The target was flavodoxin 1 from Escherichia coli.

Target sequence: AITGIFFGSDTGNTENIAKMIQKQLGKDVADVHDIAKSSKEDLEAYDILLLGIPTWYYGEAQCDWDDFFPTLEEIDFNGKLVALFGCGDQEDYAEYFCDALGTIRDIIEPRGATIVGHWPTAGYHFEASKGLADDDHFVGLAIDEDRQPELTAERVEKWVKQISEELHLDEILNA

Starting binder sequence: RKFTPEEVKEMRKVVPKLLKAHFGDQVSDNMHPPEEQIRLLREILEKDPNLSEEERETIEDYIEVLEERMAQ

All structures and binding effects described here were predicted by computer, and none was measured.

The first variant changed Lys9 to Tyr in the binder's first helix, and it underperformed the starting design in silico. The edit replaced a flexible, positively charged side chain with a neutral aromatic one. Neither design could be placed reliably on the target, so no contact could explain the loss. The starting design remained the reference, meaning the best design so far, on which each new edit was made.

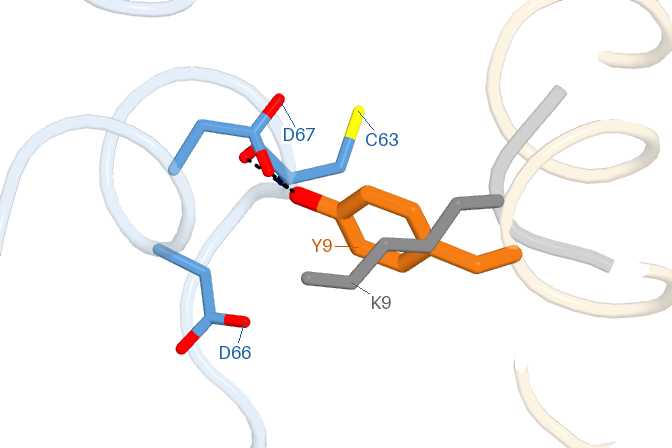
Binder Lys9 to Tyr, with the old side chain in gray, the new one in orange, and target Cys63, Asp66 and Asp67 in blue. Throughout, dashed lines are the polar contacts of just the one model drawn; the text counts only contacts that most of the models share.

With Asp29 to Met, in the loop after the binder's first helix, predicted affinity fell. Methionine lacks the carboxylate that makes aspartate a strong hydrogen-bond acceptor, which may have mattered, but the binding geometry was uncertain both before and after. Asp29 stayed.

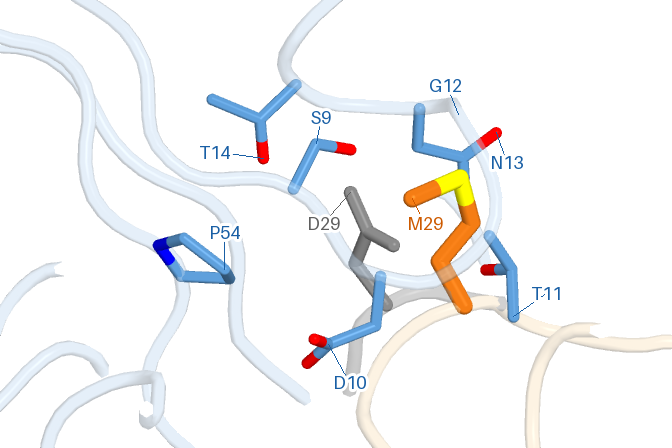
Binder Asp29 to Met, shown with the target stretch from Ser9 to Thr14 and target Pro54.

At the neighboring loop position, Asn30 to Lys was predicted to be harmful. A short, neutral amide became a long, charged side chain. With no trustworthy placement for either design, the cause remained open, and the edit was dropped.

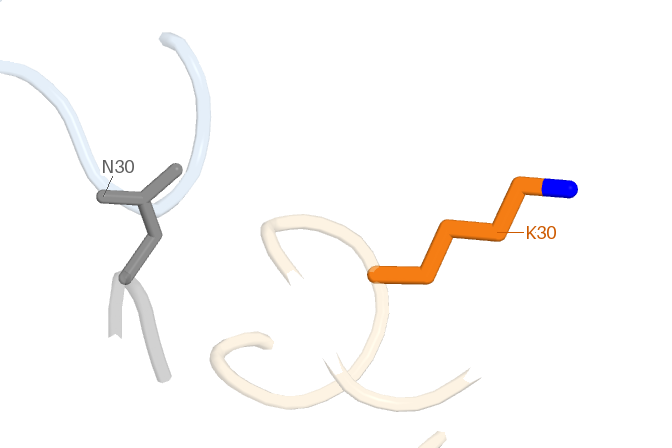
Binder Asn30 to Lys, with the old binder overlaid on the new pose and no target residue near enough to draw.

Shortening Val14 to Ala in the binder's first helix left predicted affinity about the same. The valine's contacts could not be assigned, and the alanine made no consistent contact with the target. Trimming this side chain offered no evident advantage, so the reference kept Val14.

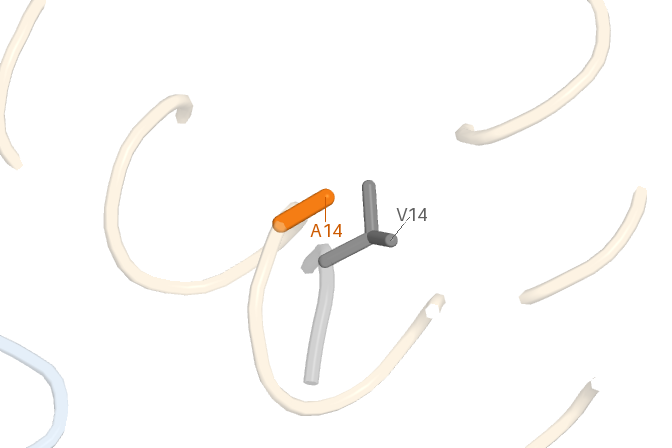
Binder Val14 to Ala, with no target residue close enough to be shown.

The next variant carried Ser28 to Gln in the binder's loop, and its predicted binding was weaker. Both residues are polar, although glutamine holds its hydrogen-bonding group farther from the backbone. Neither complex was defined well enough to show whether that extra reach was responsible. The edit was discarded.

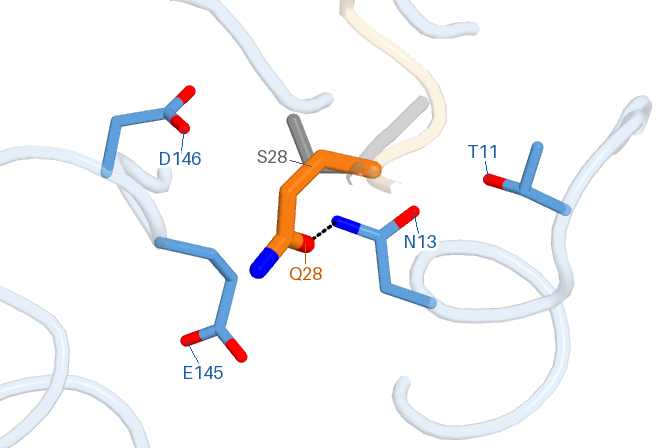
Binder Ser28 to Gln, shown with target Thr11, Asn13, Glu145 and Asp146.

Farther along the binder's loop, Pro33 to Phe lowered predicted affinity. The edit both released proline's restraint on the backbone and added a bulky ring. Either might have been costly, but the binder still had no dependable position on the target from which to judge. The starting design remained the reference.

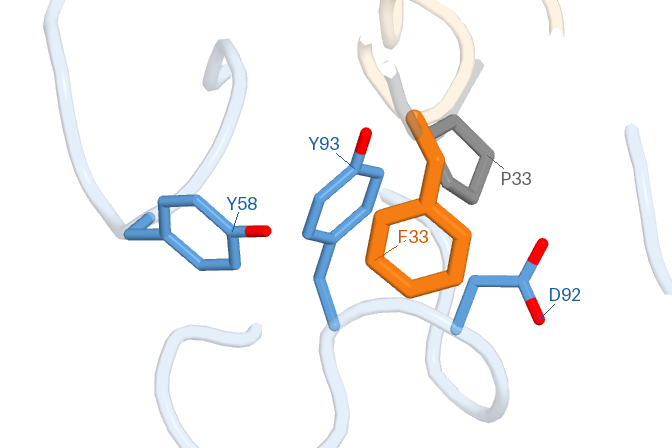
Binder Pro33 to Phe, shown with target Tyr58, Asp92 and Tyr93.

Arg12 to Gln, in the binder's first helix, outperformed the reference in silico by a wide margin. Where the arginine design had lacked a clear binding mode, this variant adopted one, with Gln12 resting against target Trp56. A plausible reading is that the shorter, neutral amide fitted beside the indole ring more easily than the long, charged arginine, allowing the rest of the binder to settle. Arginine can also stack on tryptophan, so any such preference probably reflected the local geometry. The Gln12 variant became the reference.

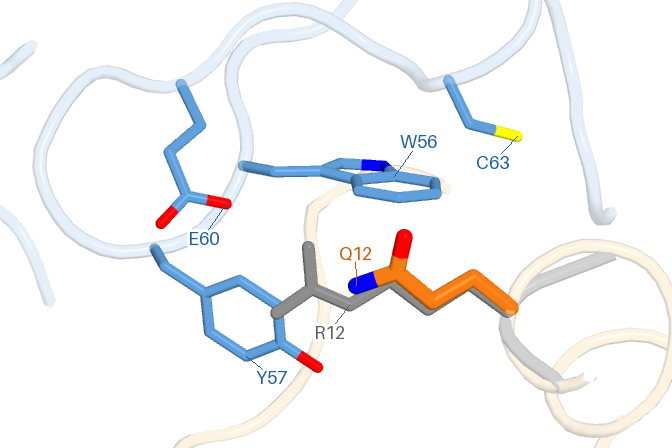
Binder Arg12 to Gln, shown with target Trp56, Tyr57, Glu60 and Cys63.

On this new background, Gln26 to Glu in the binder's loop was predicted to be harmless, with no clear gain. Neither side chain kept up a contact with the target, which may be why adding a negative charge mattered so little. Elsewhere, binder Asn30 came to lie against target Asp146, without evident benefit. Gln26 was retained.

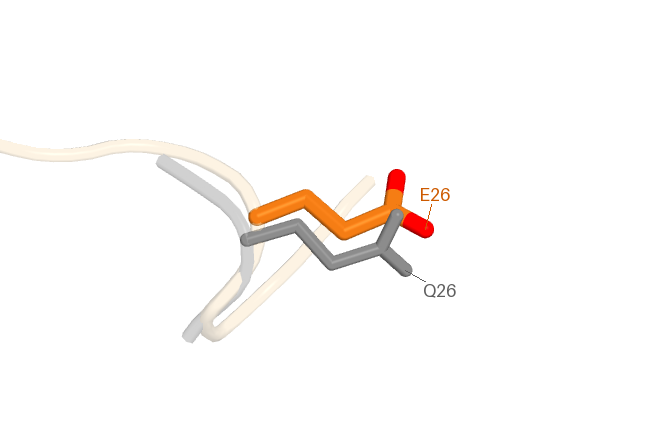
Binder Gln26 to Glu, with no target residue within drawing range.

When the binder's first helix received the edit Pro16 to Tyr, predicted affinity fell sharply. In the reference, the compact proline ring sat against target Asp10. With tyrosine, the binder could no longer be positioned with confidence. The much larger side chain may have had too little room beside this target loop, although no reliable structure was available to confirm a clash. The edit was rejected.

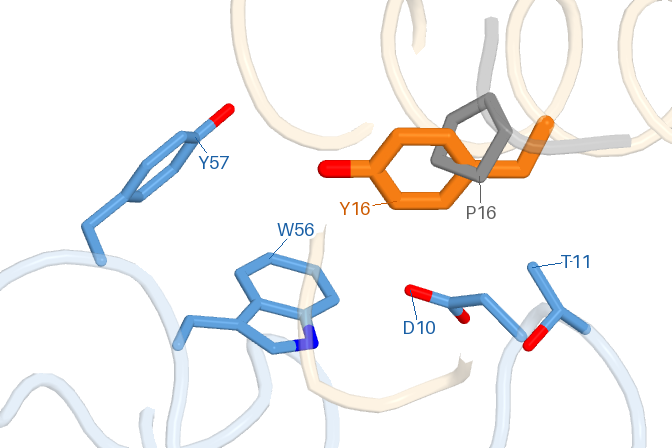
Binder Pro16 to Tyr, shown with target Asp10, Thr11, Trp56 and Tyr57.

Ser28 to Thr, in the binder's loop, gave higher predicted affinity. Serine had formed hydrogen bonds to target Thr11 through its backbone and to target Asp146 through its side chain. Threonine preserved these and also nestled against target Asn13, Glu145 and Asp146. Its extra methyl group apparently added packing while keeping the hydroxyl close to the backbone, an arrangement that the longer glutamine tried earlier could not offer. Thr28 was carried forward with Gln12 in the new reference.

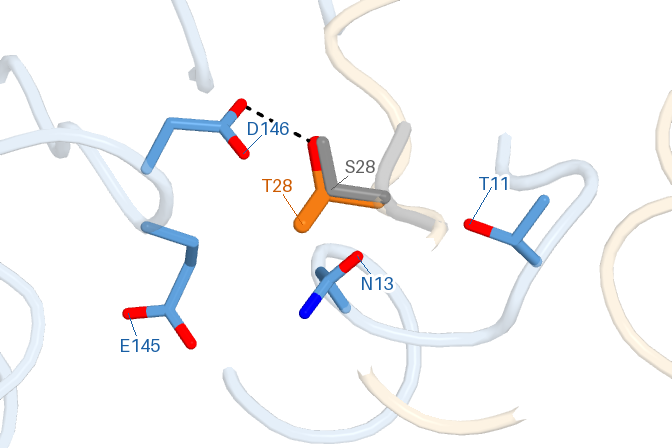
Binder Ser28 to Thr, shown with target Thr11, Asn13, Glu145 and Asp146.

A variant with Gln12 to Leu in the binder's first helix showed far weaker predicted binding. Gln12 had been lying against target Trp56 and Cys63, whereas the leucine design lost its well-defined binding mode altogether. A hydrophobic residue might seem a natural partner for tryptophan, but leucine is branched and has no polar tip. Since arginine had also fared much worse, the position seemed to favor glutamine's particular mix of length, polarity and neutrality. Gln12 stayed.

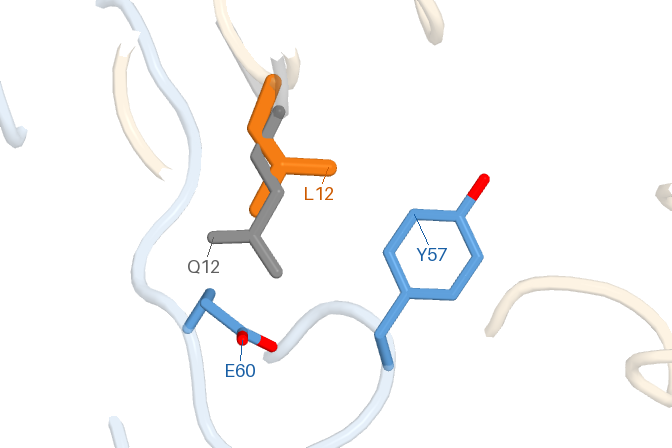
Binder Gln12 to Leu, with the old binder overlaid on the new pose and target Tyr57 and Glu60 shown.

The binder loop edit Pro33 to Tyr underperformed the reference in silico. Proline had simply leaned on target Asp92. Tyrosine touched both Asp92 and Tyr93 of the target, hydrogen-bonded to the Asp92 backbone, and used its own backbone to bond to Tyr93. Binder Gln37 also gained contact with target Tyr57. However, binder Gln12 drew away from target Cys63, and binder Thr28 from target Glu145. Because phenylalanine had been unfavorable here too, a large ring or the loss of proline's stiffness may have disturbed the wider fit by more than the local contacts repaid. The reference kept Pro33.

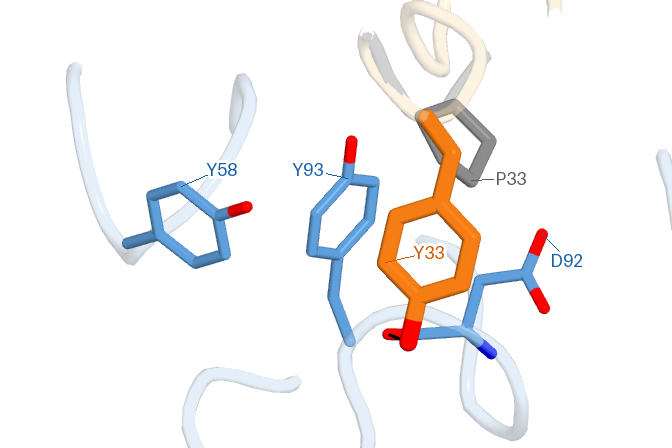
Binder Pro33 to Tyr, shown with target Tyr58, Asp92 and Tyr93.

In the binder's third helix, Arg69 to Met was predicted to be helpful. Arginine had lain against target Tyr57 and formed a salt bridge with target Glu60. Methionine kept the tyrosine contact and gave up the bridge. Exposed salt bridges often contribute little, because both charges are already well served by water, and a neutral, hydrophobic side chain may have been the better partner for the aromatic ring. Met69 joined Gln12 and Thr28 in the reference.

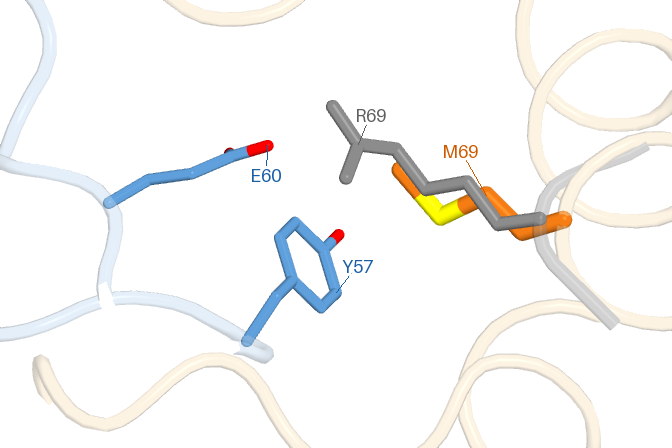
Binder Arg69 to Met, shown with target Tyr57 and Glu60.

Near the beginning of the binder's first helix, Pro5 to Arg left predicted binding essentially unchanged. Proline had no lasting contact with the target, while arginine reached target Asp66 and formed a salt bridge. The cost of ordering a flexible side chain and partly stripping its water may have canceled the attraction. The edit was not adopted.

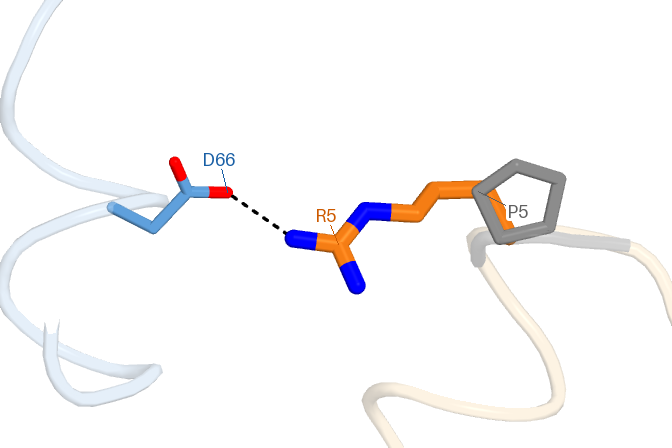
Binder Pro5 to Arg, shown with target Asp66.

For Pro16 to Ala, in the same helix, predicted affinity was lower. Alanine still touched target Asp10, as proline had, but the surrounding contacts shifted. Binder Lys17 lost its salt bridge to target Asp10, and binder Lys13 switched from target Asp67 to Asp64. Binder Lys9 gained contact with target Cys63, while binder Glu36 came close to the like charge of target Asp92. Taken with the tyrosine result, this suggested that small size alone was insufficient, and that proline helped set the helix's shape or angle of approach. Pro16 remained.

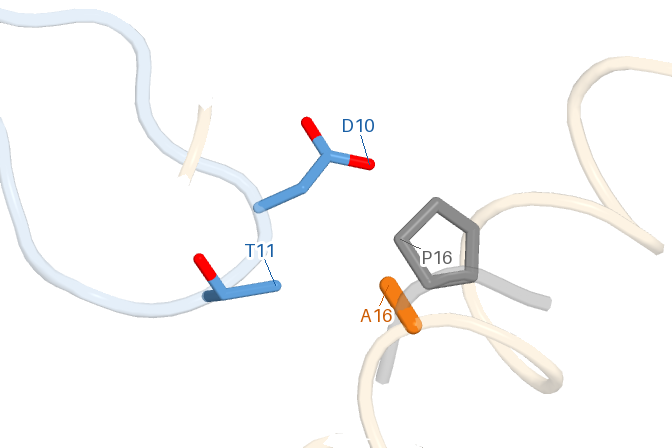
Binder Pro16 to Ala, shown with target Asp10 and Thr11.

Enlarging Met69 to Trp in the binder's third helix produced a variant that roughly matched the reference in silico. Both side chains rested on target Tyr57, and the indole found no additional partner. The position appeared to accept neutral, hydrophobic residues of quite different sizes without rewarding the extra bulk. Met69 was kept.

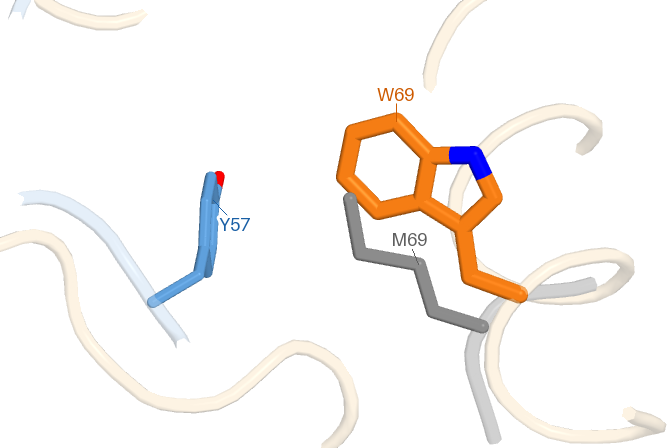
Binder Met69 to Trp, shown with target Tyr57.

Reverting Thr28 to Ser in the binder's loop made no clear difference to predicted affinity. Serine maintained the hydrogen bonds to target Thr11 and Asp146 but lost the packing against target Glu145 and Asp146, while binder Leu66 gained contact with target Tyr57. Threonine's earlier advantage therefore did not reappear with Met69 present. It may have depended on the background or been less robust than it first looked, and the hydroxyl shared by both residues was probably the more important feature. The reference retained Thr28.

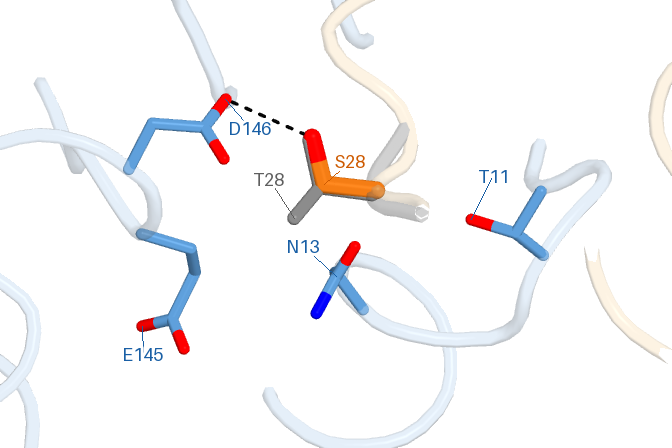
Binder Thr28 to Ser, shown with target Thr11, Asn13, Glu145 and Asp146.

The best design overall combined Arg12 to Gln, Ser28 to Thr and Arg69 to Met. It far outperformed the starting design in silico, and its interface was predicted with confidence.

Final binder sequence: RKFTPEEVKEMQKVVPKLLKAHFGDQVTDNMHPPEEQIRLLREILEKDPNLSEEERETIEDYIEVLEEMMAQ

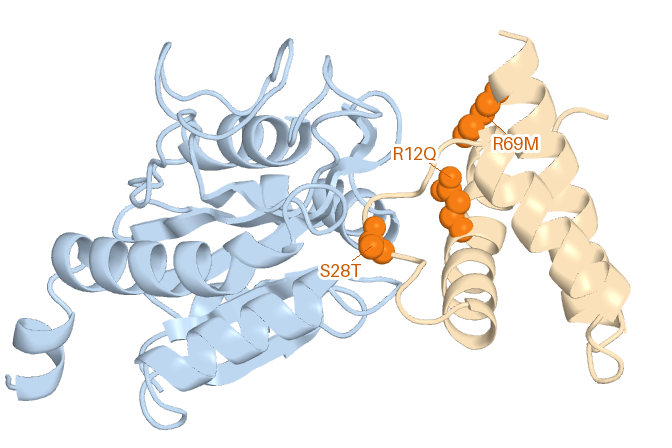
The whole final complex, with the target in pale blue, the binder in pale orange, and the side chains that differ from the start as orange spheres.

The predictions favored a binder loop with short polar side chains fitted against the target's own loops. Binder Asp29 lay at its center, hydrogen-bonding to side chains and backbone along target Ser9 to Thr14, and through its own backbone to target Trp56 as well. On either side, a small hydroxyl residue at binder position 28 bonded to target Asp146, and binder Asn30 bonded to target Gly88 and Asp146. These roles offered a likely explanation, in hindsight, for the losses seen with longer side chains at positions 28 to 30.

Around target Trp56 and Tyr57, the predictions favored neutral partners: glutamine at binder position 12, the source of the largest predicted gain, and methionine or tryptophan at position 69. Binder Met31 lay against both aromatic residues, and binder Gln37 and Tyr62 hydrogen-bonded to target Tyr57. Binder Lys9, Lys13 and Lys17 supplied positive charges for the target's Asp66, Asp67 and Asp10, although of these supporting positions only Lys9 was ever edited.

Proline was preferred at binder positions 16 and 33, against target Asp10 and Asp92 respectively. The predictions argued against aromatic replacements at positions 9, 16 and 33, alanine at 16, and arginine or leucine at 12. They also gave no reward for arginine salt bridges at positions 5 and 69, favoring instead a snug polar loop and well-fitted neutral side chains beside the target's aromatic rings.